# Mutating a nanobody against a DmmA-like protein

The target is the dimethylamine monooxygenase subunit DmmA-like C-terminal domain-containing protein from Actinomycetota.

Target sequence: MTMVDAAPATPAPDGRLGEQPGEKPVEQPLGLPVWPAEPEPVDPRATGYLVAVCGADPRAEAVGAYWSAAATRVAPTRLLALPDGPVGAGRDLLVRALGELRTGARVMVAGGRHDVLVALAVCRAQGACPEELRSFAVDAHDGPVPLPVFCAHCRAVHAMTAEPGGTTTCPGCARELDVHPHHSAALGAFLASDARARELA

Starting nanobody, numbered sequentially along its chain: QLQLVESGGGLVQPGGSLRLSCEASGFTGSTGSFYWYRQAPGKQRELVAFIIRSGWIVYADSVKGRFTISRDNAKNTVYLQMNSLRPEDTAIYYCVTFLWKGYEADLYWGKGTPVTVSS

Co-folded model of the target and the binder:
């Protein structure tokens, strides 16, 4: 048998580049996050690691396990599961774990695009800087998935199935929104505006 | 209690083959992914390959094309077929799995099976 990579449907796009680095999703020229093709290696300078596995996708567990195997050779490592994502009780678990970290720690988040973006926003709100964060989205090429989208009418971020540049319906107020190809790292969400406002101009 | 028992290691010449097995027993729940790690003398443990429940497989670059991981869920067994072995593959090989307990996962390690590739 030749090289047998049974990696199904490419949970992560192997060998594809166009983005990279490491602290956070790299935005494209249009303000879109760019998702790495492979998980970045752990930062070997860390004094400790927190590995958060968000959601129920087994690919996220696999990435978390991959990171944990490397991280435990370097420094104390905690693996945290957030099966319902970094919202509600999952947010509280993540915030508590972040508060227990010491200076020099690194945080690595694996999950779907929604959960990664939300978790990174939680980390930033707790004071993490970009070089302390790594992330990997296992559903980057799965087609449409829920994304964090800010609704200006609700003044809130909701999970909405959309593509940047497309439209969706806000679950909070039922407005049709144009989802802009612009992601706000501070909000942890894509920006959006009322689709009817464009028509009225 | 969960036990992971590796077998199939031994002494082999360069270019040879070995098939490692790891049988998991004592489960009171379900396991997710299985992993093979190895530790060469004087070095840290490194990932060799893993296979998740859905069949997704990852190999370390150093073994791609030479090693094949597979699992038999009916026997709770994971395998590592190692072909075209090289002296740098000499190590103790460990079978590993995660078992989730609430929000944290614990790693369970086998005792290891030594592999020596030498003339």
């Amino acid at each position: 048998m030749t090289m047998v990579d049974a990696a199904p449907a490419t949970p992560a796009p192997d060998g594809r580049l166009g983005e990279q680095p490491g602290e956070k999703p790299v935005e494209q020229p249009l303000g879109l996050p760019v998702w790495p093709a492979e998980p970045e290696p752990v930062d070997p300078r860390a004094t400790g690691y927190l590995v958060a596995v968000c959601g129920a996708d087994p690919r996220a567990e696999a990435v978390g396990a991959y990171w944990s195997a490397a991280a435990t050779r370097v420094a104390p490592t905690r693996l945290l599961a957030l099966p319902d994502g970094p919202v509600g009780a999952g947010r509280d678990l993540l915030v508590r774990a972040l508060g227990e970290l010491r200076t020099g720690a690194r945080v690595m988040v694996a999950g779907g695009r929604h959960d990664v973006l939300v978790a990174l926003a939680v980390c930033r709100a707790q004071g993490a800087c970009p070089e302390e964060l790594r992330s990997f989205a296992v559903d980057a090429h799965d087609g449409p998935v829920p994304l964090p989208v800010f609704c200006a009418h609700c003044r809130a971020v909701h999970a909405m199935t959309a593509e940047p540049g497309g439209t969706t319906t806000c679950p909070g107020c039922a407005r049709e929104l144009d989802v802009h190809p612009h992601h706000s790292a501070a909000l942890g969400a894509f920006l959006a505006s009322d689709a009817r406002a464009r028509e009225l101009a | 209690q969960l036990q992971l028992v590796e077998s199939g290691g031994g002494l082999v010449q360069p270019g040879g083959s070995l098939r490692l097995s790891c049988e998991a027993s004592g489960f009171t729940g379900s396991t997710g992914s299985f992993y093979w790690y190895r530790q060469a003398p004087g070095k840290q443990r490194e990932l060799v390959a893993f296979i998740i429940r859905s069949g997704w497989i990852v190999y370390a670059d150093s073994v791609k094309g030479r090693f094949t991981i597979s699992r038999d869920n009916a026997k709770n067994t994971v395998y590592l077929q190692m072909n075209s072995l090289r002296p740098e593959d000499t190590a103790i090989y460990y079978c590993v799995t995660f078992l989730w307990k609430g929000y944290e996962a614990d790693l369970y390690w086998g005792k290891g099976t030594p592999v020596t590739v030498s003339s």

All structures and binding outcomes here are computed, not measured.

Step 1. G55A adds a methyl group to a glycine in the binder's CDR2 that has no steady target contact. The predicted complex is looser than with the starting design, which remains the baseline. The variant cannot be placed reliably, so contacts offer no explanation. The loop may need a backbone shape that glycine adopts more easily.

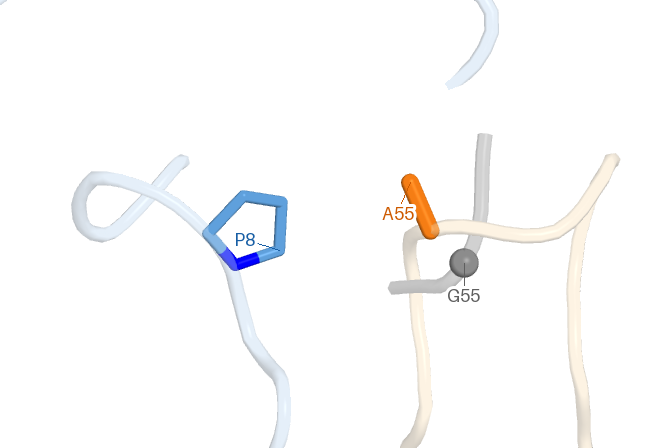
G55A is overlaid on the baseline pose near target P8, with the old residue gray, the new one orange and the target's residues blue. Here and below, any dashes link polar atoms that lie close in one sampled model; the text goes by what most predictions agree on, which may be fewer bonds.

Step 2. W56Y+Y103G shrinks two aromatic binder residues. W56 rests against target A7, P8, R59 and A62, while Y103 in CDR3 touches target P83 and L93 and shares a backbone hydrogen bond with target A81. The variant shows a predicted affinity loss and is dropped. No dependable pose emerges, and lost packing at either position could be responsible.

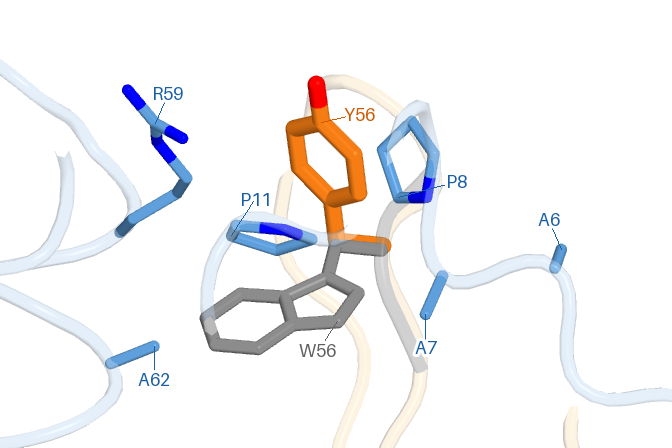
W56Y is overlaid on the baseline pose among target A7, P8, R59 and A62.

Step 3. I57T puts a smaller, polar side chain at a CDR2 position that only grazes target A6. The variant's modelled grip is looser than before, so the baseline stands. Its placement is uncertain, and such a faint original contact does little to explain the loss.

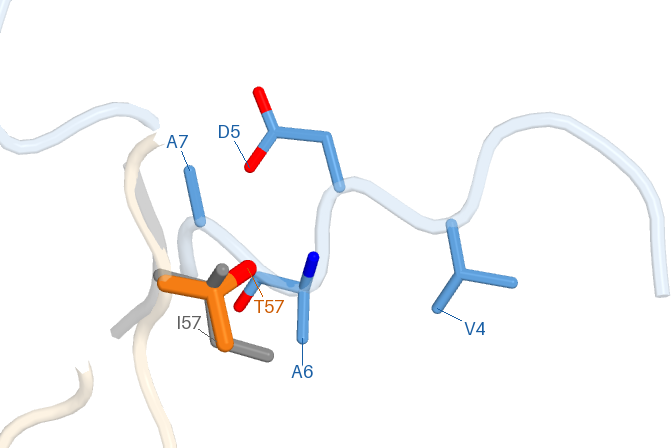
I57T is overlaid on the baseline pose beside target V4, D5, A6 and A7.

Step 4. I57L keeps that same lightly touching residue hydrophobic but moves its branch point. The binder with I57L is predicted to underperform the baseline and is set aside, again without a reliable pose. Since neither threonine nor leucine substitutes, isoleucine's particular shape may support the binder's own structure.

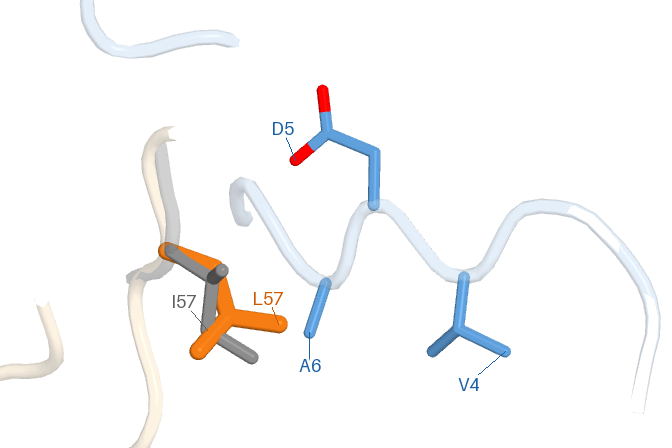
I57L is overlaid on the baseline pose beside target V4, D5 and A6.

Step 5. Y103G alone removes the binder side chain lying against target P83 and L93. The prediction is that it may render the binder less potent at binding, and it is not kept. The new contacts cannot be assigned. Glycine plausibly both gives up packing and loosens the backbone that bonds to target A81.

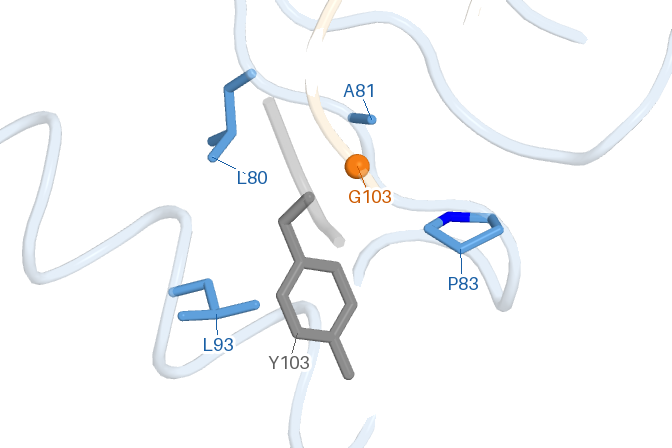
Y103G is shown with target L80, A81, P83 and L93.

Step 6. E104L replaces a charged CDR3 residue that just brushes target L79 with a hydrophobic one. The mutation is computed to be affinity-enhancing and enters the baseline. Binder L104 lies against R78 and L80 on a target strand. Elsewhere, binder D106 gains a salt bridge to target R78, and binder Y37 meets target R73. Leucine probably suits the nonpolar surface formed by target L80 and the stalk of R78, where a carboxylate would be costly to bury.

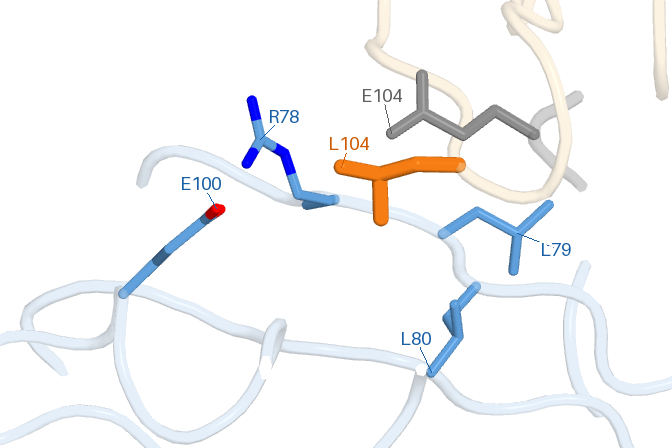
E104L is shown with target R78, L79, L80 and E100.

Step 7. D106G removes the binder carboxylate that pairs with target R78. The modelled complex is much looser than with the baseline, so aspartate stays. The variant has no trustworthy pose. Losing the salt bridge is a likely cause, though added flexibility in CDR3 may contribute.

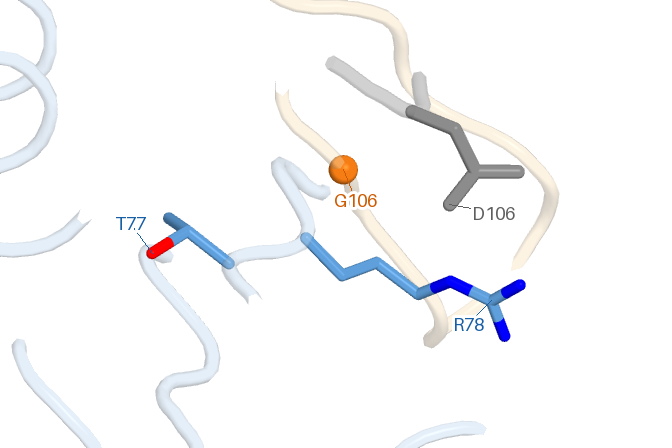
D106G is overlaid on the baseline pose near target T77 and R78.

Step 8. G55L places a bulky side chain on the CDR2 glycine, which still makes no lasting target contact. The variant shows a large predicted affinity loss and is discarded. Its binding geometry is unresolved. Together with the alanine result, this suggests that the loop needs glycine's backbone freedom or lacks room for a side chain.

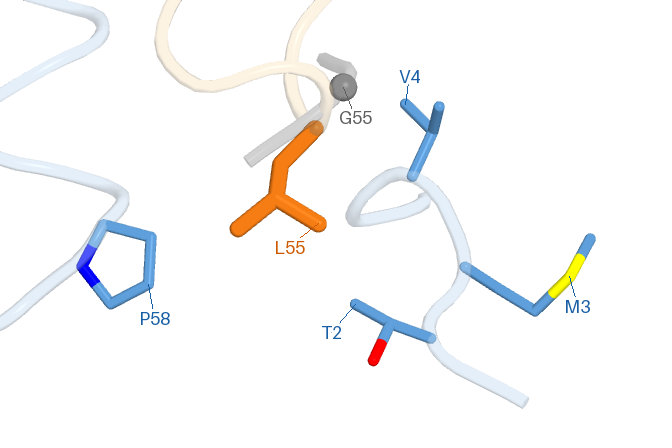
G55L is overlaid on the baseline pose near target T2, M3, V4 and P58.

Step 9. L107I rearranges the branching of a CDR3 residue that touches T72 on a target helix. The predicted grip is about as tight as before, and the baseline keeps leucine. Binder I107 also touches target T72, so this contact seems to accept either hydrophobic shape.

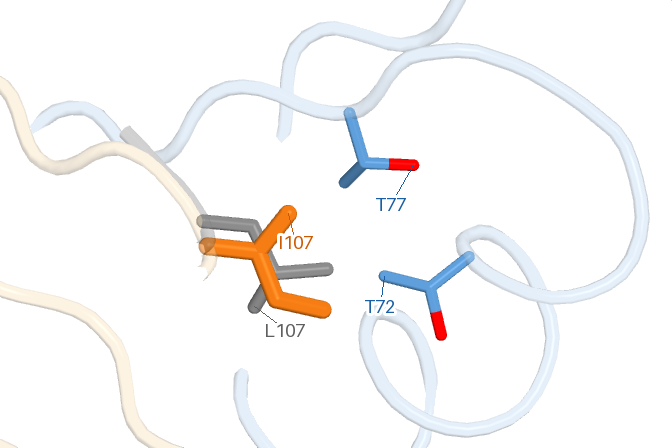
L107I is shown with target T72 and T77.

Step 10. R53N+W56M alters two CDR2 residues. Binder R53 hydrogen-bonds through its backbone to target E61, and binder W56 now touches target V4, D5, P8 and A62. The binder with both mutations is expected to underperform the baseline, and neither is kept. Binder N53 preserves the backbone bond, while M56 touches target P58 and A62. Binder S54 also reaches target P58, but binder Y37 loses target R73. Methionine may cover the target's N-terminal segment less well than a broad ring, although the two mutations' effects cannot be separated.

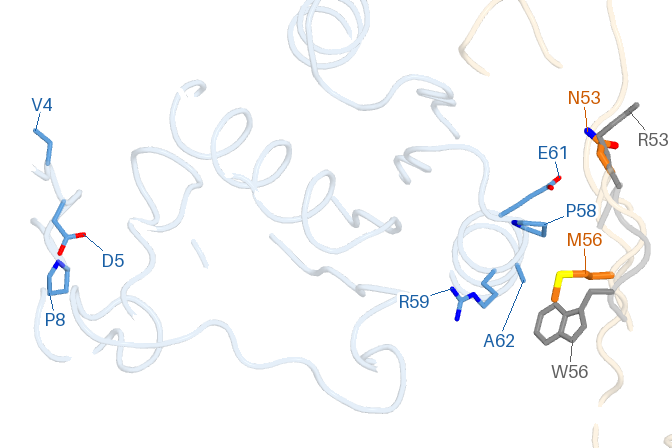
R53N+W56M is shown with target V4, D5, P8, P58, E61 and A62.

Step 11. Y35Q+I57T changes both CDR1 and CDR2. Binder Y35 lies over target A65 and A69 and hydrogen-bonds to the backbone of A65, while binder I57 skims target V4. In the prediction, the pair makes the binder less potent at binding, so the baseline holds. Binder Q35 scarcely reaches the alanines, and T57 has no steady contact. The pose shifts: binder F98, L107 and W109 gain contacts with target A65, S68 and R73, respectively. Binder Y37 and R53 lose their hydrogen bonds to target T72 and E61, and binder L47 leaves target A69. Either mutation could contribute, as I57T is already unfavorable alone.

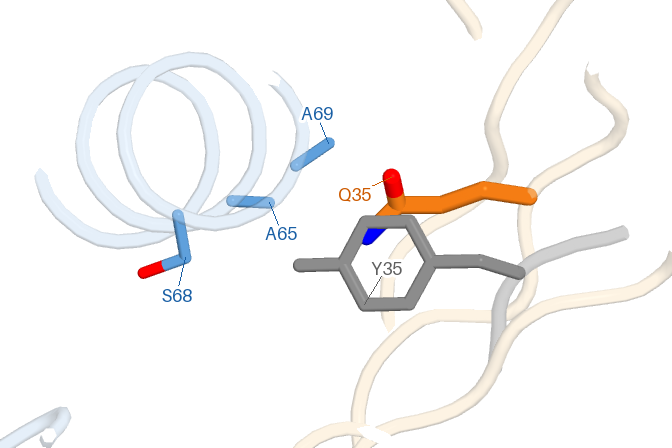
Y35Q is shown with target A65, S68 and A69.

Step 12. W100Y puts a smaller aromatic ring at a CDR3 position that covers target L79, L80 and A81. The mutation is predicted to be affinity-enhancing and joins E104L in the baseline. Binder Y100 keeps target L79 and A81 but no longer touches L80. These contacts do not explain the gain, though the smaller ring may fit more comfortably beside the strand.

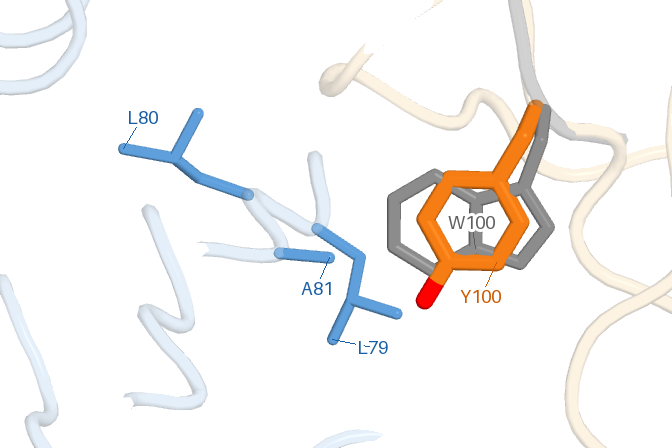
W100Y is shown with target L79, L80 and A81.

Step 13. I52M+Y103F lengthens binder residue 52, which sits against target E61 and A62. It also removes the hydroxyl from binder Y103, which still touches target P83 and L93 and pairs with the backbone of A81. The predicted complex is far looser than with the baseline, and the pair is dropped. No reliable pose is available. Methionine may fit the helix poorly, or a polar group may matter at binder position 103.

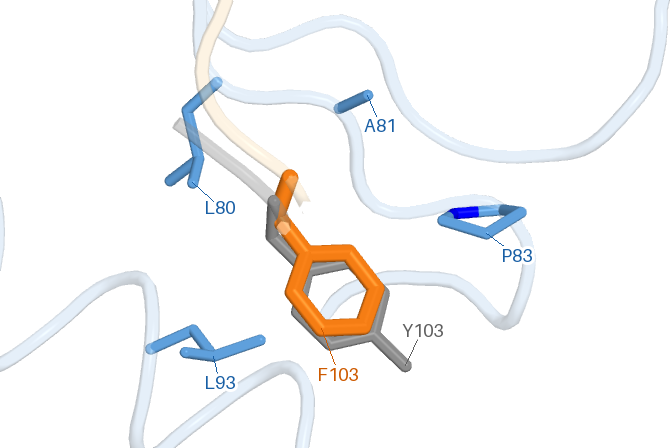
Y103F is shown with target L80, A81, P83 and L93.

Step 14. Y103N+L104M swaps the same tyrosine for a small amide and makes its neighbor, which rests on target R78 and L80, more flexible. The variant shows a predicted affinity gain and becomes the baseline. Binder N103 gives up target P83 but retains target L93 and the backbone pairing with A81, and its side chain adds a hydrogen bond to the A81 backbone. Binder M104 keeps the leucine's partners. The added bond may secure CDR3 along the strand, but neither mutation can be credited alone.

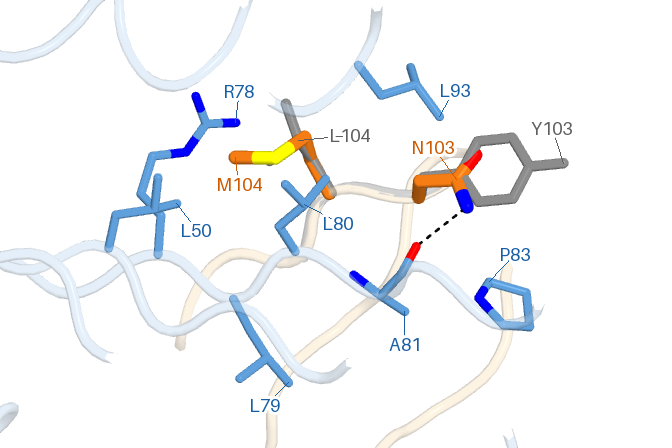
Y103N+L104M is shown with target R78, L80, A81, P83 and L93.

Step 15. W56Y+V58G shrinks binder W56, now against target R59 and A62, and strips the side chain from binder V58, which has no stable target contact. The modelled grip is much looser than before, and the baseline is unchanged. Binder Y56 touches target P58, R59 and A62, while binder G58 grazes target V4. The pose moves, separating binder Y37, F50 and F98 from target R73, Y66 and T77, respectively. The smaller ring, a less supported CDR2 or both may unsettle the wider interface.

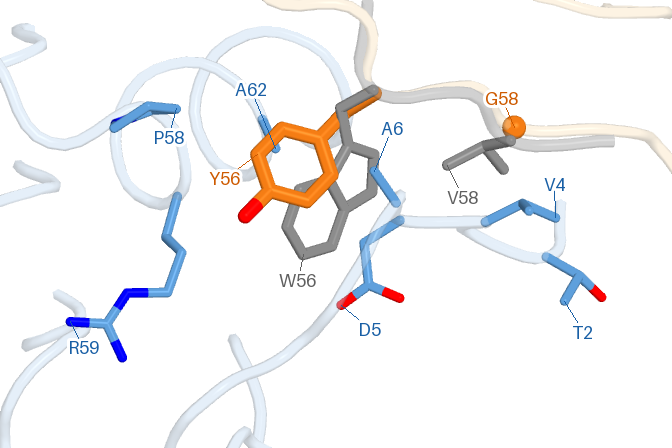
W56Y+V58G is shown with target V4, P58, R59 and A62.

Step 16. Y35Q, now alone, replaces the binder tyrosine that covers target A65 and A69 and bonds to the A65 backbone. This binder is predicted to underperform the baseline by a wide margin, so tyrosine stays. Binder Q35 loses the bond and only brushes the alanines. Binder Y37, F50 and I52 gain packing on target A69, A62 and P58, respectively. However, Y37 loses target R73 and its bond to the target A69 backbone, and binder R53 loses its bond to target E61. The small alanines probably leave a flat patch that a ring covers better than a flexible amide.

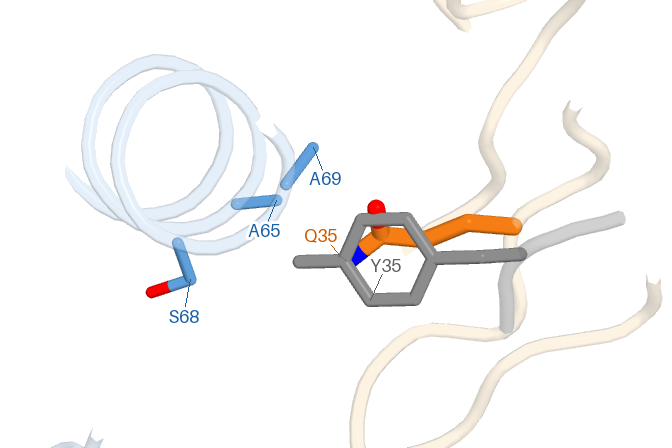
Y35Q is shown beside target A65, S68 and A69.

The best design comes from step 14 and carries W100Y+Y103N+E104M relative to the start. It is predicted to bind far better than the starting nanobody, with a confidently modelled interface.

Final sequence: QLQLVESGGGLVQPGGSLRLSCEASGFTGSTGSFYWYRQAPGKQRELVAFIIRSGWIVYADSVKGRFTISRDNAKNTVYLQMNSLRPEDTAIYYCVTFLYKGNMADLYWGKGTPVTVSS

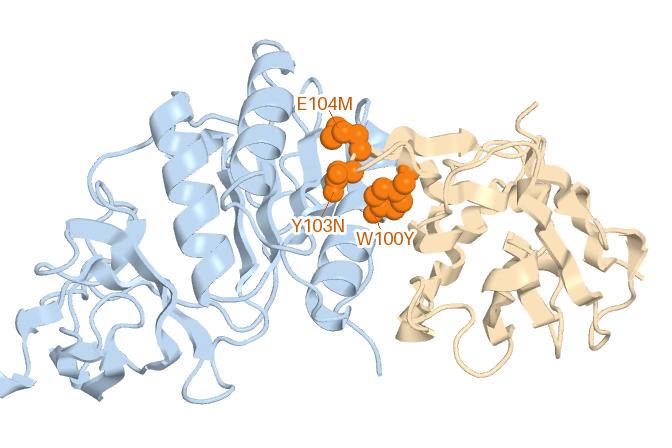
The final complex shows the target in pale blue and the binder in pale orange, with the side chains changed by W100Y+Y103N+E104M as orange spheres.

The predictions favor a binder that engages both a target strand and a target helix. Along the strand, binder N103 and A105 pair their backbones with target A81 and L79. The preferred binder side chains are tyrosine over tryptophan at 100, a small amide at 103 together with a hydrophobic methionine at 104, and aspartate at 106 facing target R78.

Against the helix, the predictions favor tyrosine at binder position 35, combining a flat ring with a hydrogen bond. The binder's aromatic Y37, F50, W56 and F98 and aliphatic L47 and I52 supply further packing, while R45 and R53 bond through their backbones. Either leucine or isoleucine serves at 107.

The changes to avoid in the binder are adding a side chain at G55, replacing I57 with threonine or leucine, and placing glutamine at 35 or glycine at 103 or 106. Keeping I52 and W56 is also prudent, though that evidence comes only from paired mutations.